# Substitutions in a nanobody designed against a DUF5659 domain-containing protein

The nanobody covered a surface of the target, a DUF5659 domain-containing protein, made up of a strand near the N-terminus, nearby loops and a largely hydrophobic helical face. All structures and binding outcomes were predicted, and none was measured.

Target sequence: MNNKESKVIVTDKTQLIYLTSKGIKPNDVNRVGNQVQVTYNYDEYFKKANLDFMTDSQFKDYRMAEKTVEQLLRTTI

Starting nanobody: EVQLVESGGGLVEAGGSLRLSCVASGLDFSYFSMAWFRQVPGQEREFVSHIDKKTSTTYYADSVKGRFTISRDNAKNAMYLQMNELKPDDTAVYYCAAGNYYYVDVDDQNIIDFWGQGTQVTVSS

Modelled complex:
């Protein structure tokens, strides 16, 4: 079973905060240009926390509101 | 509930073209990296193409470079694969795939959270 050798990179602050709140520890943190890239092992713990992040109805509402506010901030003079 | 639905497959003569679509519900494509994989019965799924979330950087398997083009329309929650100069070796079931992160290895199917049901592409000689 080689699932712990698979890796993903997360850069979205909201996603990073959620994963951290669930106790998911990063494998590595690197700066690439102006962006910080956080590498996680794609294991059963990451998979569950990340699926919850994507499907949690309360957090889903938060992400929709975040997108709306970002658009508001970009388009307001 | 997340659903990915492929369409646009069919039978086409060699040298012809097809355009595949993948439409999502229950997720917002702007947060997802998307990919196409294909499978011939009895074989493992094979990487075809990948488009990164946000940056929309594209990647292709060597066997399809120059012939296939991946794209996305986040407003329509859709991803596309334009397949030109089709060959009999392109015959397979094509699957769309999604995950809300960047891939270290774009061809790693073990990190895919969501798969579509597949659409058949058959290229006759």
């Amino acid at each position: 079973m080689n699932n712990k050798e698979s890796k993903v990179i997360v850069t979205d602050k909201t996603q990073l905060i959620y994963l951290t709140s669930k106790g998911i520890k990063p494998n590595d943190v690197n700066r690439v240009g102006n962006q910080v890239q956080v590498t996680y092992n794609y294991d059963e713990y990451f998979k569950k926390a990340n699926l919850d992040f994507m499907t949690d109805s309360q957090f889903k509402d938060y992400r929709m509101a975040e997108k709306t506010v970002e658009q508001l901030l970009r388009t307001t003079i | 509930e997340v659903q990915l639905v492929e369409s646009g497959g069919g039978l086409v003569e060699a040298g012809g073209s097809l355009r595949l679509s993948c439409v999502a519900s229950g997720l917002d494509f702007s947060y997802f990296s998307m990919a196409w994989f294909r499978q011939v019965p009895g074989q493992e799924r094979e990487f075809v193409s990948h488009i990164d979330k946000k940056t929309s950087t594209t990647y292709y398997a060597d066997s399809v470079k120059g012939r296939f083009t991946i794209s996305r329309d986040n407003a329509k929650n859709a991803m596309y694969l334009q397949m030109n100069e089709l060959k009999p070796d392109d015959t397979a079931v094509y699957y769309c795939a999604a995950g809300n992160y960047y891939y270290v290895d774009v061809d790693d199917q073990n990190i895919i959270d969501f798969w579509g049901q597949g659409t058949q592409v058959t290229v006759s000689s």

Residues were numbered sequentially along each chain, without an antibody numbering scheme. CDR3 supplied most of the starting contacts, with the rest coming from CDR1. Each design carried one new substitution in the binder and was compared with the reference, the best design up to that point.

## 1. T57K

Binder Thr57, in CDR2, had no consistent contact with the target. Introducing T57K gave much looser predicted binding. The variant could not be placed reliably on the target, and the contacts did not explain why.

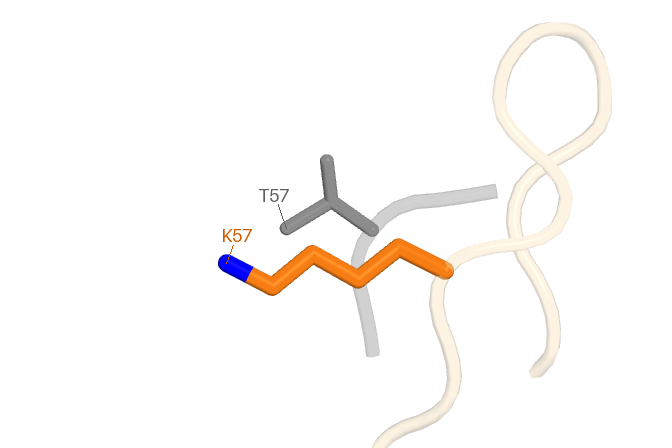
T57K, with no target residue near enough to draw; close-ups show the old side chain in gray, the new one in orange and target residues in blue. In every panel, a dashed line is a polar contact in that particular model; the text counts only contacts that most of the models share.

## 2. Y103P

Binder Tyr103, in CDR3, made no persistent target contact. The Y103P variant was predicted to bind better and became the reference. Pro103 only grazed target Lys7, but binder Val104 gained a backbone-to-backbone hydrogen bond with that residue. Proline restricts the backbone and may have held the loop in a shape suited to pairing with the target strand.

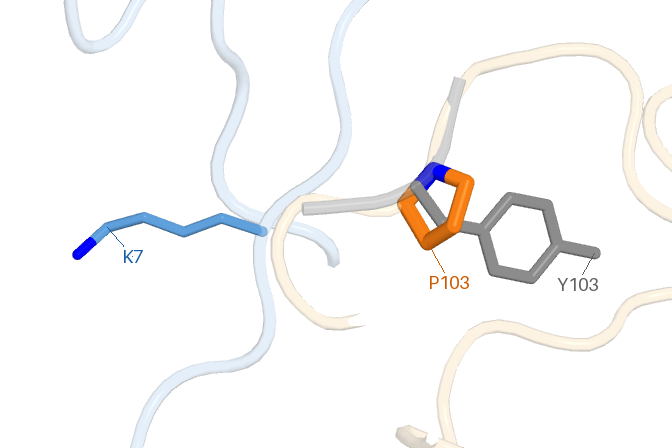
Y103P beside target Lys7.

## 3. D28T

Binder Asp28, in CDR1, formed a salt bridge with target Lys67. Following D28T, the nanobody was predicted to bind more strongly, and the substitution was kept. Thr28 had no stable target contact, so the contacts did not account for the gain. Exposed salt bridges often contribute little because water competes for both charges.

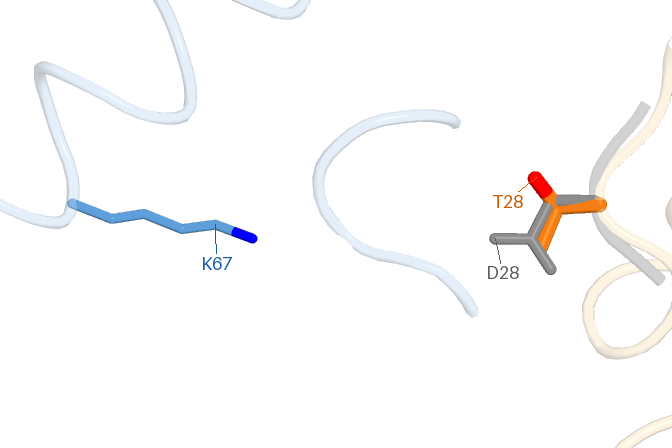
D28T beside target Lys67.

## 4. Y102I

Binder Tyr102, in CDR3, shared a backbone hydrogen bond with target Ile9 and rested against target Thr11. In predicted binding, Y102I fell far short of the reference. Ile102 kept the hydrogen bond but lost the Thr11 contact, suggesting that backbone pairing alone was insufficient.

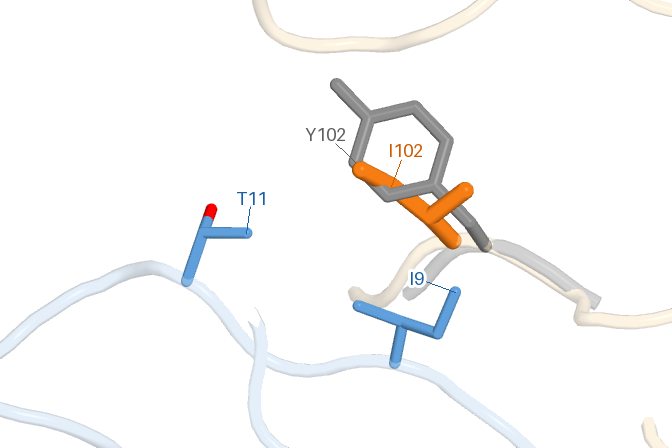
Y102I beside target Ile9 and Thr11.

## 5. D113L

Binder Asp113, in CDR3, was hydrogen-bonded to target Tyr42. Once D113L was introduced, the nanobody became a much weaker binder in the prediction. It shifted position, leaving Leu113 in light contact with target Thr20, Pro26, Val29 and Val38, and binder Ile111 lost its packing against target Ser6. Leucine's side chain cannot accept a hydrogen bond, so an anchor had probably been removed.

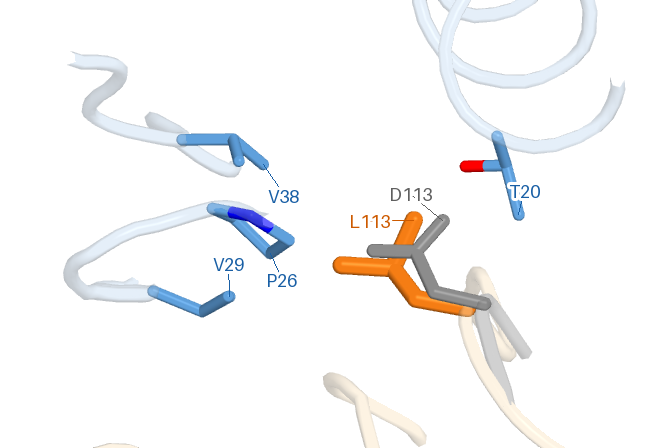
D113L with target Thr20, Pro26, Val29 and Val38, the old binder superimposed on the new pose.

## 6. Y31K

Binder Tyr31, in CDR1, had no lasting contact with the target. Introducing Y31K gave tighter predicted binding, and this design became the reference. Lys31 brushed target Asp12. A positive charge near that carboxylate may have helped, although no salt bridge was seen.

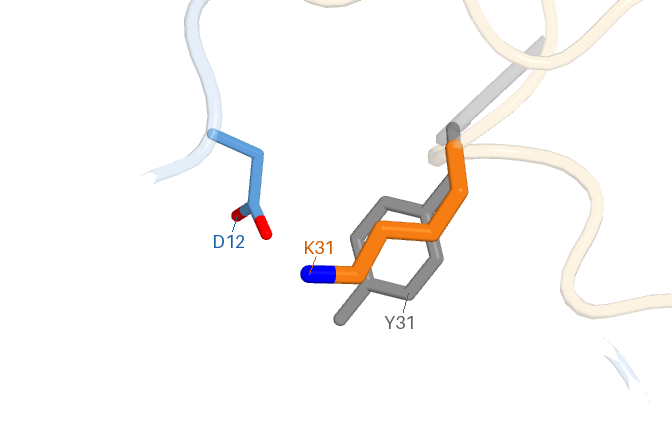
Y31K beside target Asp12.

## 7. D113L

In the reference that now included Lys31, binder Asp113 still formed its hydrogen bond with target Tyr42. The D113L variant was predicted to bind far worse. This time no reliable binding mode emerged, again suggesting that the position needed a polar partner for Tyr42.

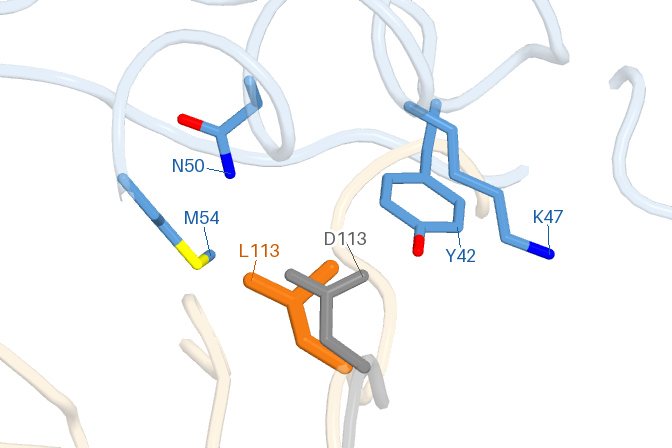
D113L superimposed on the earlier design's pose, with target Tyr42, Lys47, Asn50 and Met54.

## 8. I111L

Binder Ile111, in CDR3, packed against target Ser6, Val8 and Tyr42. Following I111L, the nanobody was predicted to bind much more weakly. Leu111 retained Ser6 and Tyr42 but lost Val8. Binder Asp108 also lost its hydrogen bond to target Ser6, while binder Phe114 gained contact with target Leu51. Leucine and isoleucine are isomers, so shape probably mattered more than hydrophobicity alone.

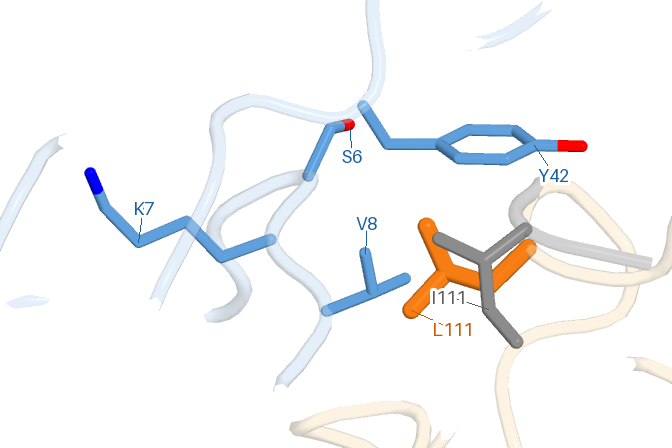
I111L beside target Ser6, Lys7, Val8 and Tyr42.

## 9. Y101F

Binder Tyr101, in CDR3, lay against target Val8, Tyr42 and Phe46. Y101F greatly underperformed the reference in predicted binding, and its placement on the target was uncertain. Only the hydroxyl had been removed, which suggested a role for that group. It had no hydrogen bond to the target in the reference, however, so the contacts left the loss unexplained.

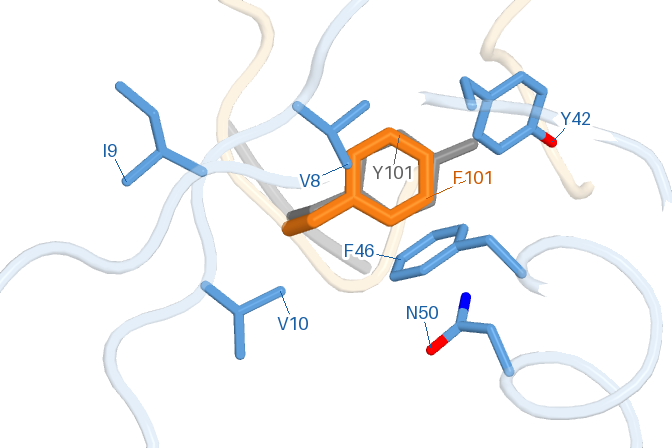
Y101F beside target Val8, Ile9, Val10, Tyr42, Phe46 and Asn50.

## 10. F32P

Binder Phe32, in CDR1, packed against Met54 on the target's helical face. With F32P in place, the nanobody became a far weaker predicted binder and had no dependable pose. Proline removed an aromatic ring well suited to methionine and may also have distorted the loop.

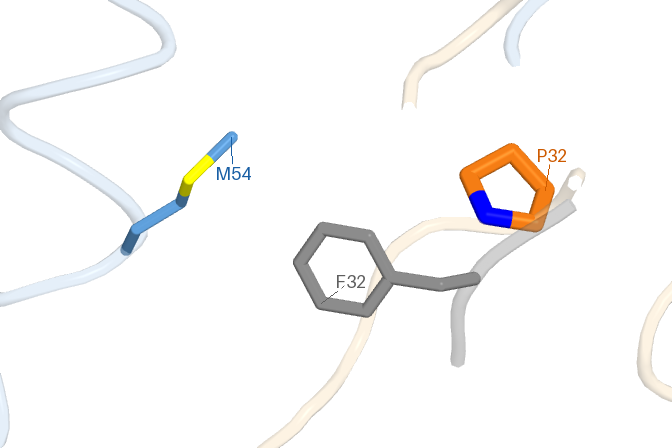
F32P superimposed on the earlier design's pose, with target Met54.

## 11. F114Y

Binder Phe114, in CDR3, also contacted target Met54. Introducing F114Y gave much looser predicted binding. Tyr114 kept that contact, and binder Asp113 gained a hydrogen bond to target Asn50, so the contacts offered no clear cause. The added hydroxyl may have been poorly accommodated on this hydrophobic face.

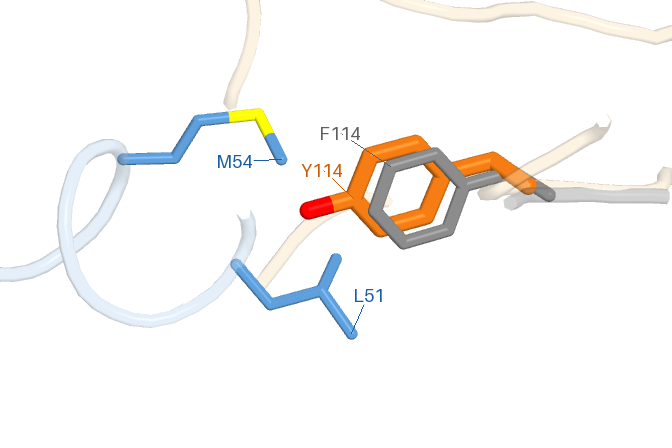
F114Y beside target Leu51 and Met54.

## 12. Y102F

Binder Tyr102 paired with the backbone of target Ile9 and packed against target Thr11. The Y102F variant was predicted to bind far worse, and no trustworthy pose was obtained. An aromatic ring alone appeared insufficient, although the contacts showed no specific role for the hydroxyl.

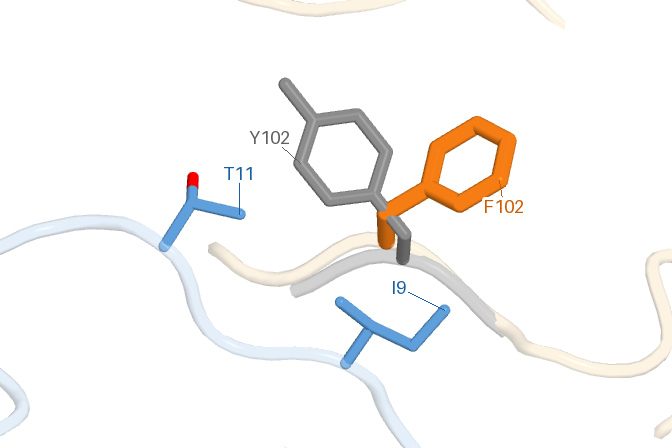
Y102F beside target Ile9 and Thr11.

## 13. Y102K

Binder Tyr102, still in contact with target Ile9 and Thr11, was changed to lysine. Following Y102K, the nanobody was predicted to bind more weakly. Lys102 kept the backbone hydrogen bond with Ile9 but lost the Thr11 packing. The decline was smaller than with isoleucine or phenylalanine, perhaps because lysine, like tyrosine, has a long side chain with a polar tip.

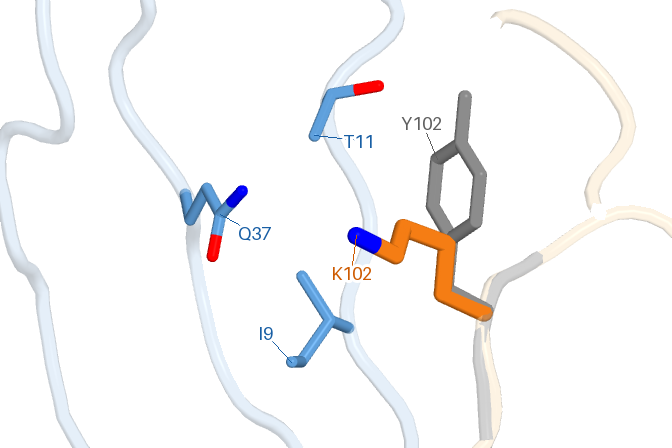
Y102K beside target Ile9, Thr11 and Gln37.

## 14. N110R

Binder Asn110, in CDR3, lightly touched target Asn3, Ser6 and Tyr42. N110R roughly matched the reference in predicted binding and was not adopted. Arg110 formed a hydrogen bond with Ser6, but the cost of ordering a flexible side chain may have offset any benefit.

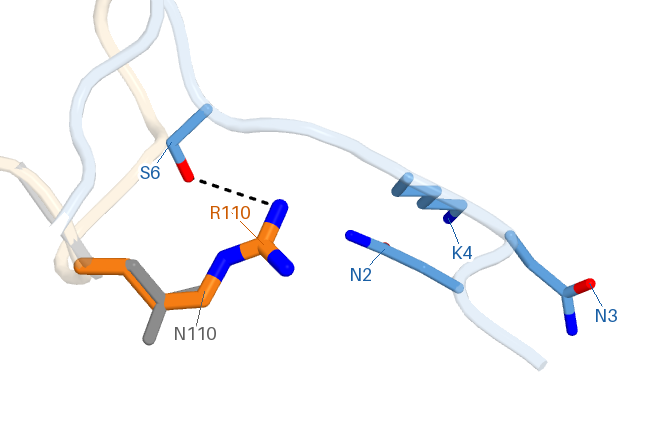
N110R beside target Asn2, Asn3, Lys4 and Ser6.

## 15. I112S

Binder Ile112, in CDR3, made only glancing contact with target Tyr42. Once I112S was introduced, the nanobody became a much weaker binder in the model. Ser112 kept the light contact, and binder Tyr101 gained a hydrogen bond to Tyr42. Neither explained the loss, but the isoleucine may have supported the loop from within the nanobody.

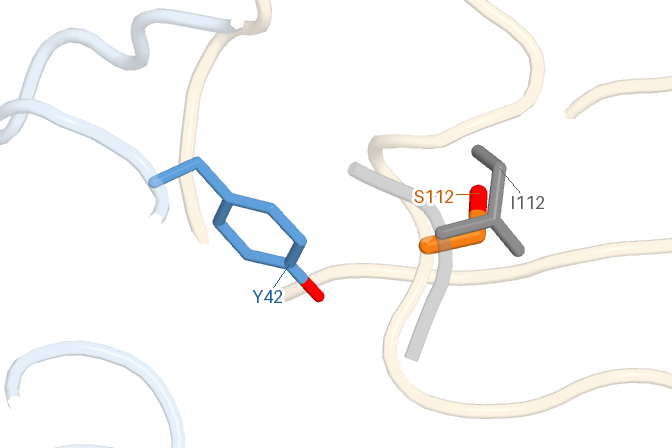
I112S beside target Tyr42.

## 16. I111M

Binder Ile111 sat against target Ser6, Val8 and Tyr42. Introducing I111M gave far looser predicted binding, with no well-defined placement on the target. Like leucine, methionine is hydrophobic but lacks a branch at the beta carbon, so the site probably depended on isoleucine's shape.

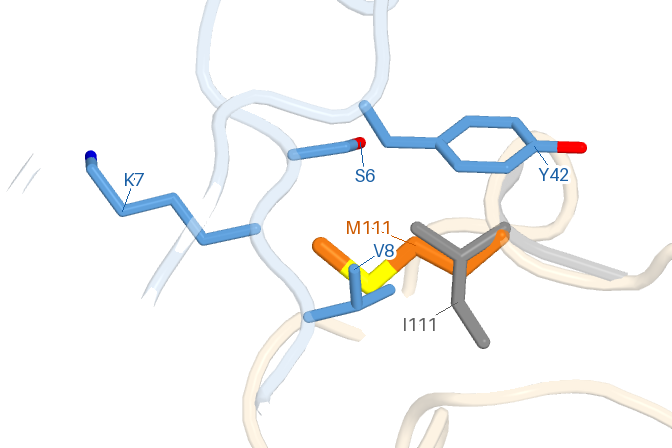
I111M superimposed on the earlier design's pose, with target Ser6, Lys7, Val8 and Tyr42.

## 17. V104I

Binder Val104, in CDR3, shared a backbone hydrogen bond with target Lys7 and packed against target Lys7, Val8 and Ile9. The V104I variant was predicted to bind far worse. Ile104 lost only the Val8 contact, while binder Asn100 gained a hydrogen bond to target Gln15. The extra carbon may have prevented a close fit against the strand.

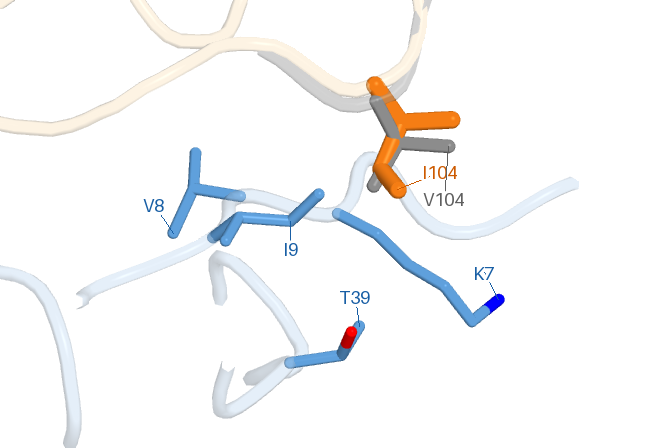
V104I beside target Lys7, Val8, Ile9 and Thr39.

## The best design

The best design combined D28T, Y31K and Y103P. It was predicted to bind far better than the starting nanobody, and its interface was modelled with confidence.

Final nanobody: EVQLVESGGGLVEAGGSLRLSCVASGLTFSKFSMAWFRQVPGQEREFVSHIDKKTSTTYYADSVKGRFTISRDNAKNAMYLQMNELKPDDTAVYYCAAGNYYPVDVDDQNIIDFWGQGTQVTVSS

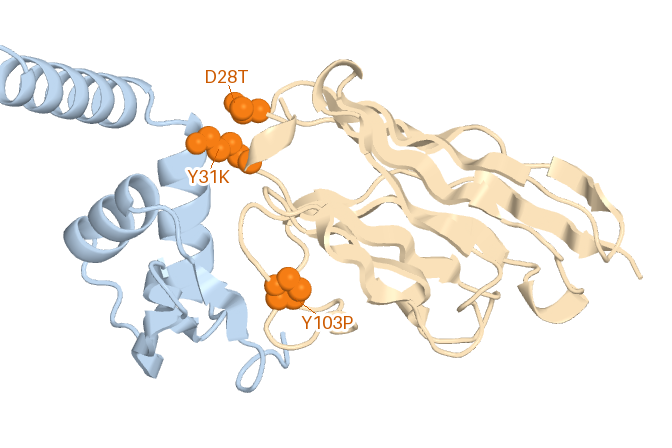
The final complex, with the target in pale blue, the binder in pale orange and side chains that differ from the start as orange spheres.

## What the predictions favored against this target

The predictions favored a CDR3 that paired with the target strand, through backbone hydrogen bonds from binder Tyr102 to target Ile9 and from binder Val104 to target Lys7, with proline between them. Position 102 did best with tyrosine and position 104 with the compact valine.

Around target Val8 and Tyr42, they favored tyrosine at binder position 101, isoleucine at 111 and a hydrogen-bonding aspartate at 113. Target Met54 was best served by phenylalanines at binder positions 32 and 114. Binder Asn100 formed hydrogen bonds with target Gln15 and Asn50, and binder Asp108 with target Ser6, but neither position was varied.

The predicted gains came at the margins of these contacts: Pro103, Lys31 near target Asp12, and Thr28 in place of a salt bridge. Even so, sparse contact did not guarantee tolerance, as T57K and I112S showed. The predictions argued against even conservative changes in the core, including adding or removing an aromatic hydroxyl and reshaping the aliphatic side chains against target Val8.